# A nanobody against a Marinomonas dehydrase reductase

The binder covers a surface made mostly of loops, flanked by strands and a short stretch of helix, on CDP-6-deoxy-L-threo-D-glycero-4-hexulose-3-dehydrase reductase from Marinomonas.

Target sequence: MNMNNKRISLQQGTSEKHFPATEESILEVLIAHSVPIKHACQNGTCGICLTPLITGEIDYGSRQPRGLSDKEQAAGYFLPCIAKCKTDIRIGPPKVKVHR

Starting nanobody: QVQLVESGGGLVQTGDSLRLSCAASGRLFSIATMGWFRQAPGKERELVAAILLIDGDTYYADFAKGRFTISRDNAKNMLYLRMSSLKPEDTAVYYCAAIEAVPYGGTLRNLYYWGQGTQVTVSS

Folding the sequences together gives this model.
């Protein structure tokens, strides 16, 4: 019965977009609003959905972010595919692991 | 443990520029993000600008884009906010913030370190 009333704010260059959080993962919310985000495993193992968490808190629940290295976590990244909002959050554009 | 000390606030006129500074010290290697927030009387504290320390990417609130610039001097552990074209609605206490990303159980929490704040007042 309870509605999730938390808010996802996405910073993209000169603009900010806002989406209501739902009972689905943050990845599902972004896909539902046509936000470009890479994904594959959707269970936290591959790390392809890597995204900056600028402010706020997320909850992985019982899942393990195995595709998120300690270095990436310490740098402020998270995995939207297994995450739900614990508070209102502000995120940067989804990134891929870049080795260029 | 992180300590943040802001300076540079004051009373200015509409259209003026102002540069805020934040001296950071302490356990800085664990900080993921630094930023500026502001709070006007009776309003919630809101993000002005942030910089992600690993790659230097910057993020701005809509009201700040094109008028405000966040920058960082790594050698001096200083964070700056250059504000131009100031308007009366920019009047607020501006806070420097450092954000540590802390895993705890099944959550990822942000641990905030705040400065004392510096008042910016923009008269018409």
């Amino acid at each position: 019965m309870n509605m999730n009333n938390k808010r996802i704010s996405l910073q993209q260059g000169t603009s900010e977009k806002h989406f209501p959080a739902t009972e689905e993962s943050i990845l599902e919310v972004l896909i539902a609003h046509s936000v470009p985000i890479k994904h594959a495993c959707q269970n936290g193992t591959c790390g392809i959905c890597l995204t900056p968490l600028i402010t706020g808190e997320i909850d992985y629940g019982s899942r393990q972010p195995r595709g998120l290295s300690d270095k990436e976590q310490a740098a402020g990244y998270f995995l939207p595919c297994i995450a739900k909002c614990k508070t209102d959050i502000r995120i940067g554009p989804p990134k891929v692991k870049v080795h260029r | 443990q992180v300590q943040l000390v802001e300076s540079g606030g004051g009373l200015v006129q509409t259209g003026d520029s102002l540069r805020l500074s934040c001296a950071a010290s302490g356990r800085l290697f664990s900080i993921a993000t630094m930023g500026w927030f502001r709070q006007a009387p009776g309003k919630e504290r809101e993000l002005v600008a942030a910089i992600l320390l690993i790659d230097g990417d910057t993020y701005y609130a809509d009201f700040a884009k094109g008028r405000f610039t966040i920058s960082r001097d790594n050698a001096k552990n200083m964070l700056y906010l250059r504000m131009s074209s100031l308007k009366p609605e920019d009047t607020a206490v501006y806070y420097c913030a450092a954000i540590e990303a802390v895993p705890y159980g099944g959550t990822l929490r942000n641990l905030y370190y705040w400065g004392q704040g510096t008042q910016v007042t923009v008269s018409s």

Every structure and outcome here is a computed prediction, not a laboratory measurement. Numbering runs sequentially along each chain, following no antibody scheme, and residues belong to the binder unless marked as the target's. Each variant is made from, and compared with, the best design so far, called the parent.

## The target's central loop and its flanks

The opening variant combines D57N in CDR2 with I99L in CDR3. D57 forms a salt bridge with target K95, while I99 grazes target I54 and T55. Relative to the parent, the pair makes the predicted interaction weaker, and the edits are dropped. No reliable binding arrangement emerges, so neither the lost charge nor the reshaped side chain can be singled out.

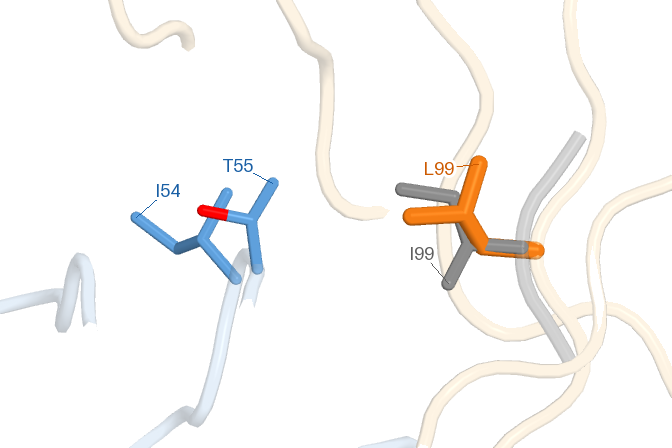
I99L beside target I54 and T55, with the old side chain gray, the new one orange and target residues blue. Dashes in these pictures mark polar contacts in a single prediction; the text follows the consensus of the predictions, so the two can differ.

G106S changes a CDR3 glycine that hydrogen-bonds, backbone to backbone, with target Y60. Predicted binding improves greatly, and this variant becomes the parent. Serine keeps that bond, adds one to target D59 and rests against target G61, although D55 loses its bond to target Y77. A small hydroxyl may help secure the loop beside the target's carboxylate.

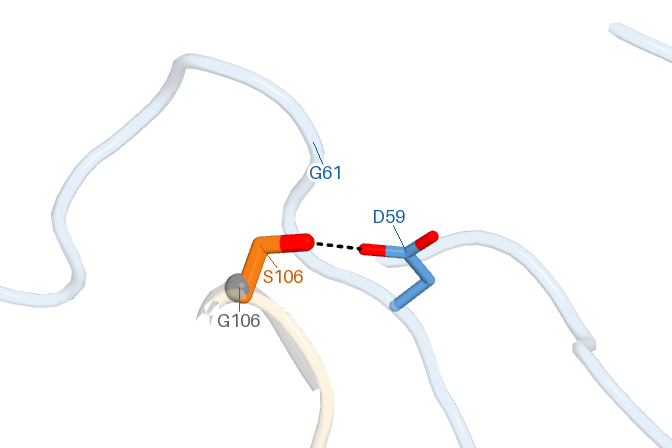
G106S with target D59 and G61.

A101P and S106G together replace a CDR3 alanine that brushes target Q73 and G76 and remove the serine bonded to target D59. The computed effect on binding is neutral, so the parent stays. Glycine retains only the backbone bond, while proline meets target A74. Proline may offset the loss, or the serine's bond may not be the whole explanation for its earlier benefit.

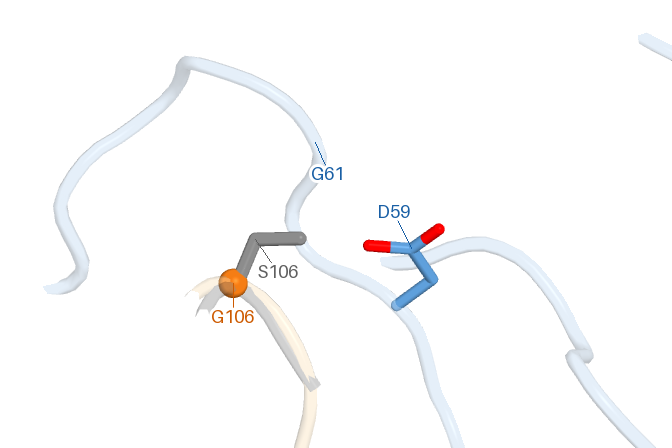
S106G with target D59 and G61.

S106Q lengthens the side chain that touches target D59 and G61. It seems to hurt predicted binding and is set aside. Glutamine reaches the backbone of target G61 and R63 but gives up target D59. The new bonds may not repay the cost of immobilizing a long, flexible side chain.

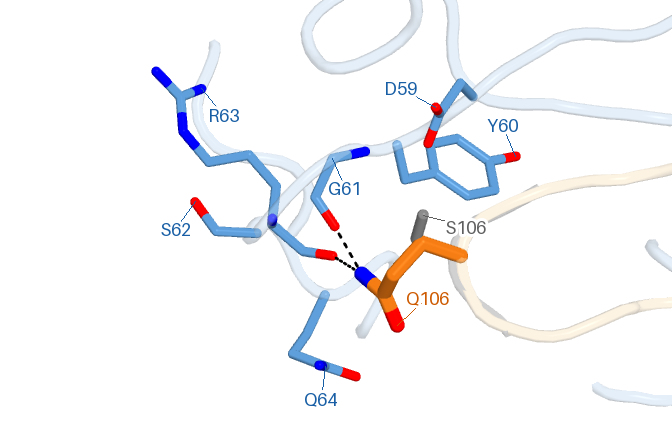
S106Q with target D59 through Q64.

Y59E and N110R alter a CDR2 tyrosine lying against target Q11, I54 and G92, and a CDR3 asparagine bonded to the backbone of target G56. This variant may well bind far less tightly than the parent in the prediction, and is discarded. Arginine finds backbone bonds at target L53 and I54, but glutamate keeps only target I54, and framework K65 loses its bond to target T14. Trading a broad ring for a charge is a plausible cause, though arginine may contribute.

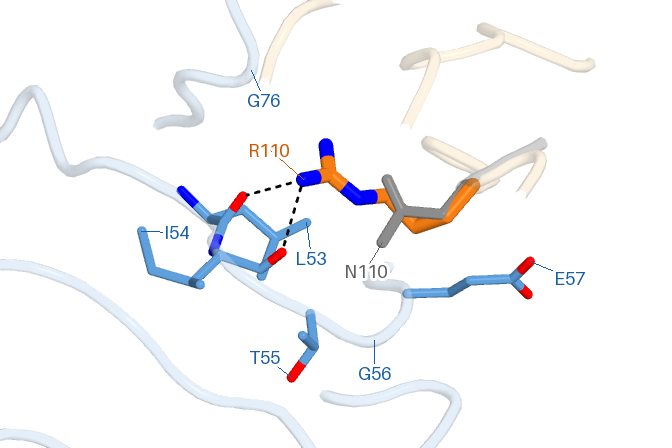
N110R with target L53 through E57 and G76.

T58L and Y59K change a CDR2 threonine that skims target Q11 and the same neighboring tyrosine. The pair probably lowers predicted affinity sharply, and the parent stands. The complex is too uncertain for contacts to be read, but the result again fits a preference for a ring at position 59.

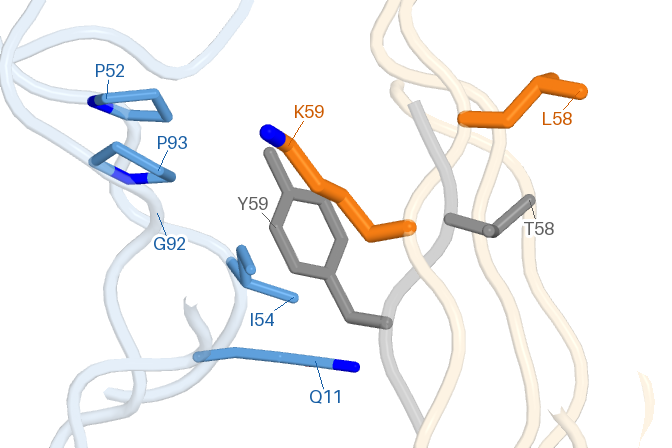
Y59K and T58L with target Q11, P52, I54, G92 and P93.

T33L and T107I replace a CDR1 threonine just short of close contact with target I54 and a CDR3 threonine resting on target D59 and K86. Together they make the modelled interaction stronger, and both carry forward. Leucine now packs against target I54, while isoleucine keeps the old partners. A101 gains a backbone bond to target Q73, and N110 one to the backbone of target I54. Fuller nonpolar packing probably helps, but the credit cannot be divided.

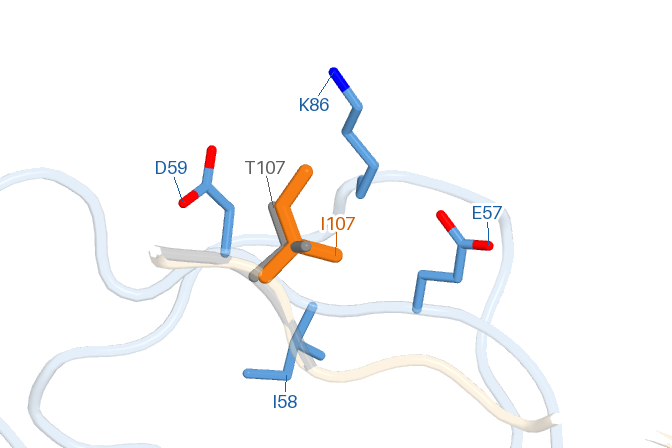
T107I with target E57, I58, D59 and K86.

D57I and Y59W remove the aspartate paired with target K95 and enlarge the ring on target Q11, I54 and G92. Predicted binding persists essentially unchanged, and neither edit is kept. Isoleucine makes only glancing contacts, whereas tryptophan spreads over target S9, L10, Q11, E16, I54 and R90. The wider ring may compensate for the lost salt bridge, which is evidently dispensable in this combination.

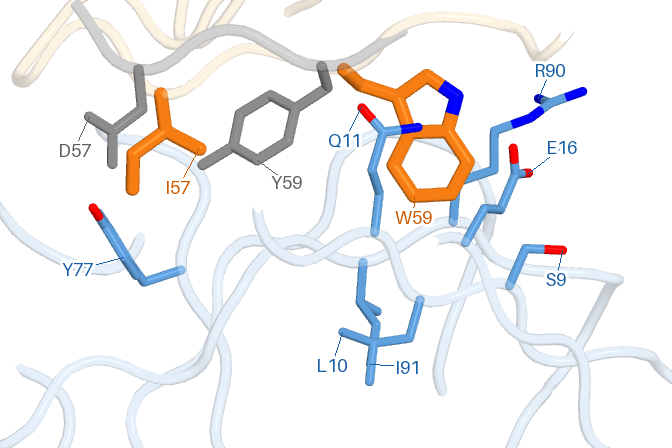
Y59W and D57I with target S9, L10, Q11, E16, Y77, R90 and I91.

S106A and Y112F each delete a CDR3 hydroxyl, from the serine bonded to target D59 and from a tyrosine grazing target T55 and G56. The effect, judged against the parent, is a reduction in predicted binding, so both are dropped. Phenylalanine settles on target T55, and alanine keeps its contacts with target Y60 and G61 but not D59. That lost bond is a reasonable suspect, though it is not tested alone here.

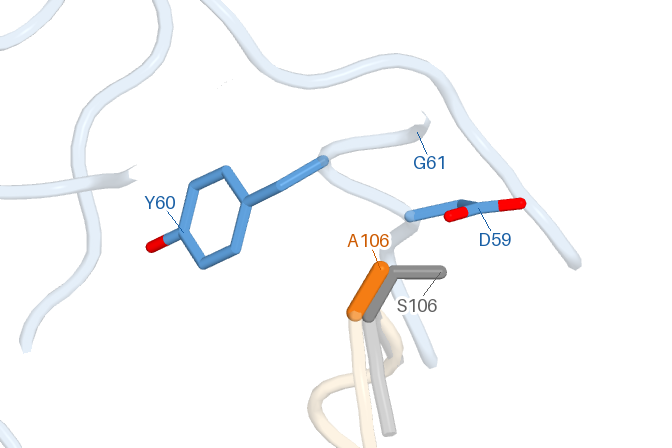
S106A with target D59, Y60 and G61.

## Around the target's helix and adjoining loops

I54F and R109M change a CDR2 isoleucine lying on target A75 and Y77 and a CDR3 arginine salt-bridged to target E57. The pair seems not to matter for predicted binding, and the parent is retained. Phenylalanine covers the same residues, and methionine still leans on target E57 without a charge. Preserved packing may be enough at these positions.

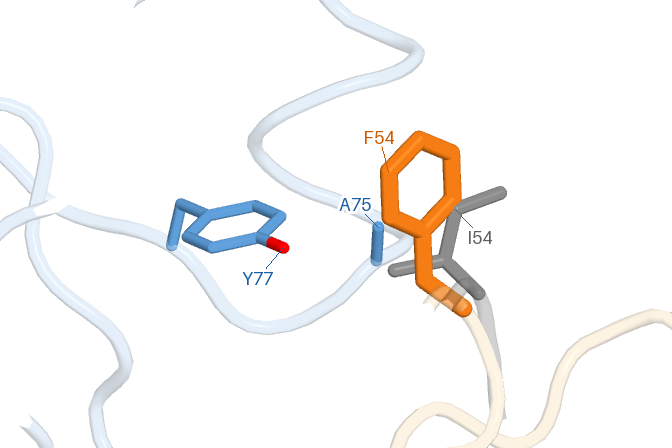
I54F with target A75 and Y77.

L52R and N110Q replace a CDR2 leucine against target P52 and Y77 and the asparagine now bonded to the backbone of target I54. As modelled, this variant may well bind more tightly, and it becomes the parent. Arginine preserves the packing and bonds to the backbone of target L53 and A75. Glutamine bonds to the backbone of target I54 and G56 and touches target T55. D55 regains target Y77, although A101 loses its bond to target Q73. Longer hydrogen-bond donors appear to suit this exposed backbone, but either edit could supply the gain.

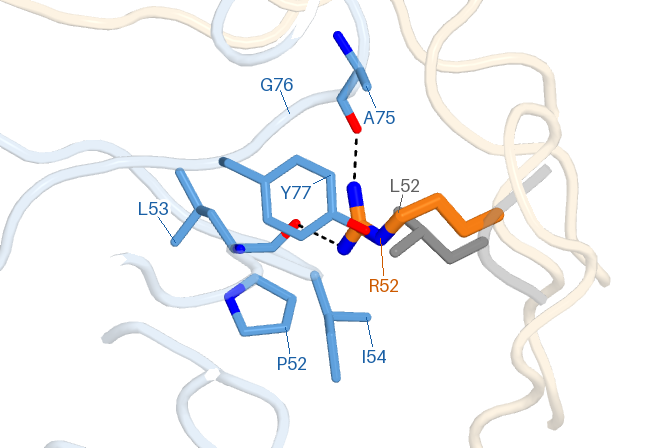
L52R with target P52, L53, I54, A75, G76 and Y77.

F29D and A101P alter a CDR1 phenylalanine with no lasting target contact and the alanine skimming target Q73, A74 and G76. They probably leave predicted affinity where it was, and are not adopted. Aspartate stays clear of the target and proline makes the same light contacts, so the interface likely changes little.

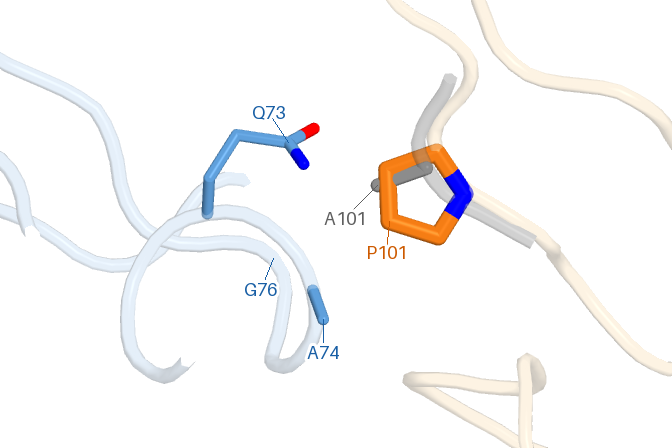
A101P with target Q73, A74 and G76.

A32L and A101S change a CDR1 alanine seated on target A75 and that same lightly touching CDR3 alanine. They make the predicted interaction much weaker and are discarded. Leucine moves to target G76, and serine only brushes target Q73. Nearby, R52 loses its bond to target L53, D55 its bond to target Y77, and Y59 its contact with target G92. Leucine's bulk may displace CDR2, although a role for serine cannot be excluded.

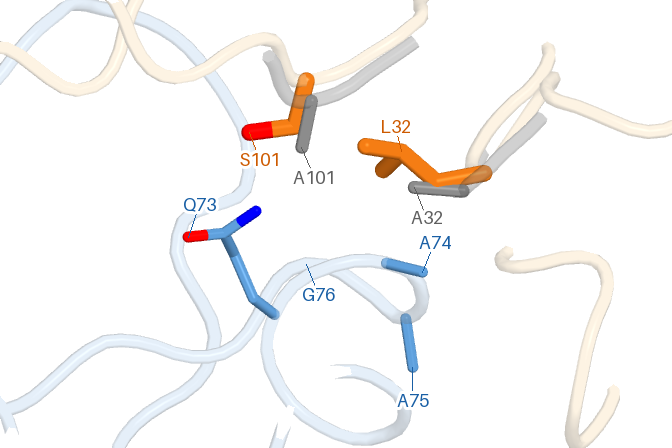
A32L and A101S with target Q73 through G76.

F29D and Y104S remove aromatic side chains from CDR1 and CDR3, neither in steady contact with the target. Computed binding is about the same, and the parent stays. The replacements make no lasting contact either, which probably explains the tolerance.

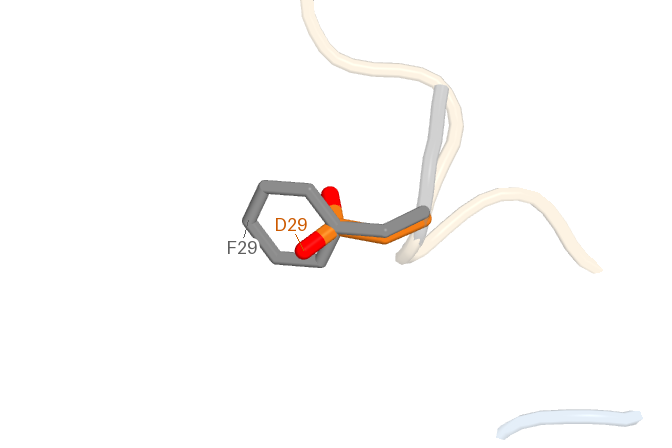
F29D, with no target residue close enough to be drawn.

A32S and D55E modify the alanine on target A75 and the CDR2 aspartate that bonds to target Y77 and pairs with target K95. The predicted effect is a reduction in binding, so neither is kept. Serine still touches target A75, and glutamate holds target Y77 but loses the salt bridge. R52 also lets go of target L53, and I54 of target A75. Either slight enlargement could upset a closely fitted region.

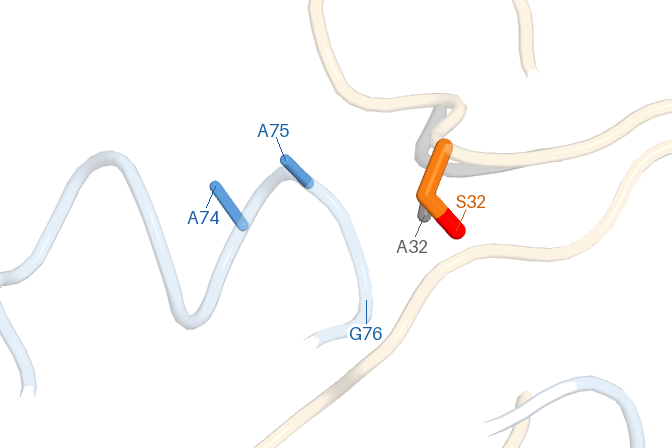
A32S with target A74, A75 and G76.

I54L shifts the branch point of the CDR2 side chain resting on target A75. It seems to make no difference to predicted binding and is not retained. Leucine keeps the contact, suggesting that the exact nonpolar shape matters little here.

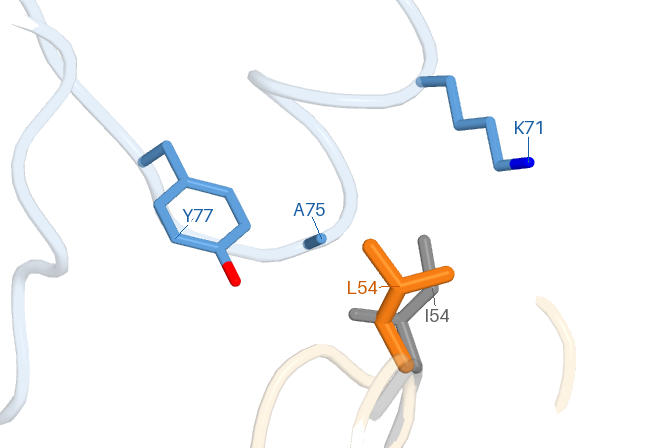
I54L with target K71, A75 and Y77.

V102L and P103A alter CDR3 neighbors at target Q73, which valine grazes and proline presses against. This variant may well bind as tightly as the parent in the prediction, and the parent remains. Leucine stays peripheral, while alanine makes a backbone hydrogen bond to target Q73 that may stand in for the lost packing.

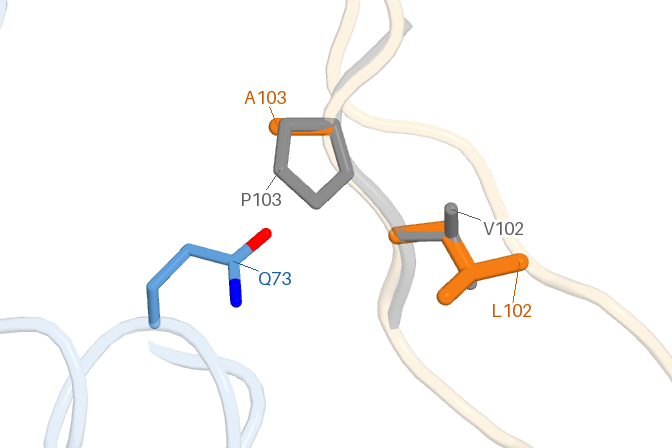
P103A and V102L with target Q73.

## The interface as a whole

The best design carries T33L, L52R, G106S, T107I and N110Q. Its interface is modelled with confidence, and its predicted binding is far better than that of the starting nanobody.

Final nanobody: QVQLVESGGGLVQTGDSLRLSCAASGRLFSIALMGWFRQAPGKERELVAAIRLIDGDTYYADFAKGRFTISRDNAKNMLYLRMSSLKPEDTAVYYCAAIEAVPYGSILRQLYYWGQGTQVTVSS

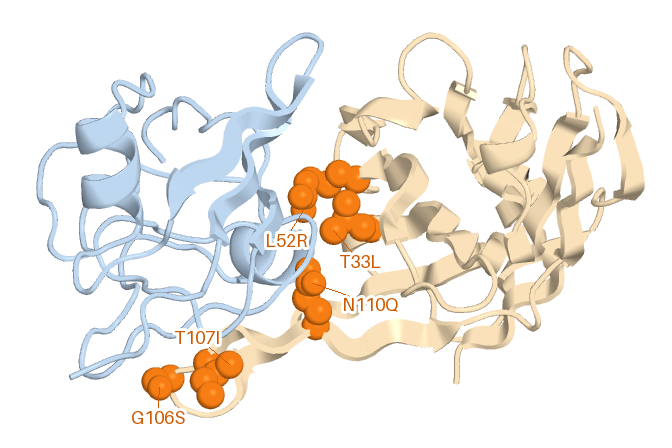
The final complex, with the target pale blue, the binder pale orange and side chains that differ from the start as orange spheres.

The predictions favor a binder that engages the backbone of the target's loop from L53 to Y60. S106 and L108 pair with it directly, and a small hydroxyl at 106 reaches target D59, the clearest gain from a single edit. Long hydrogen-bond donors (R52 and Q110) and nonpolar side chains (L33 and I107) are also favored, though each was tested only as part of a pair.

Around this core, the predictions favor an aromatic ring at 59 over target Q11 and I54, alanine at 32 against target A75, and aspartate at 55 beside target Y77 and K95. Positions 29, 54, 102 to 104 and 109 tolerate the replacements tried. Glutamine at 106 is best avoided, as, on the less certain evidence of paired edits, are charge at 59, bulk at 32, a longer acid at 55 and arginine at 110.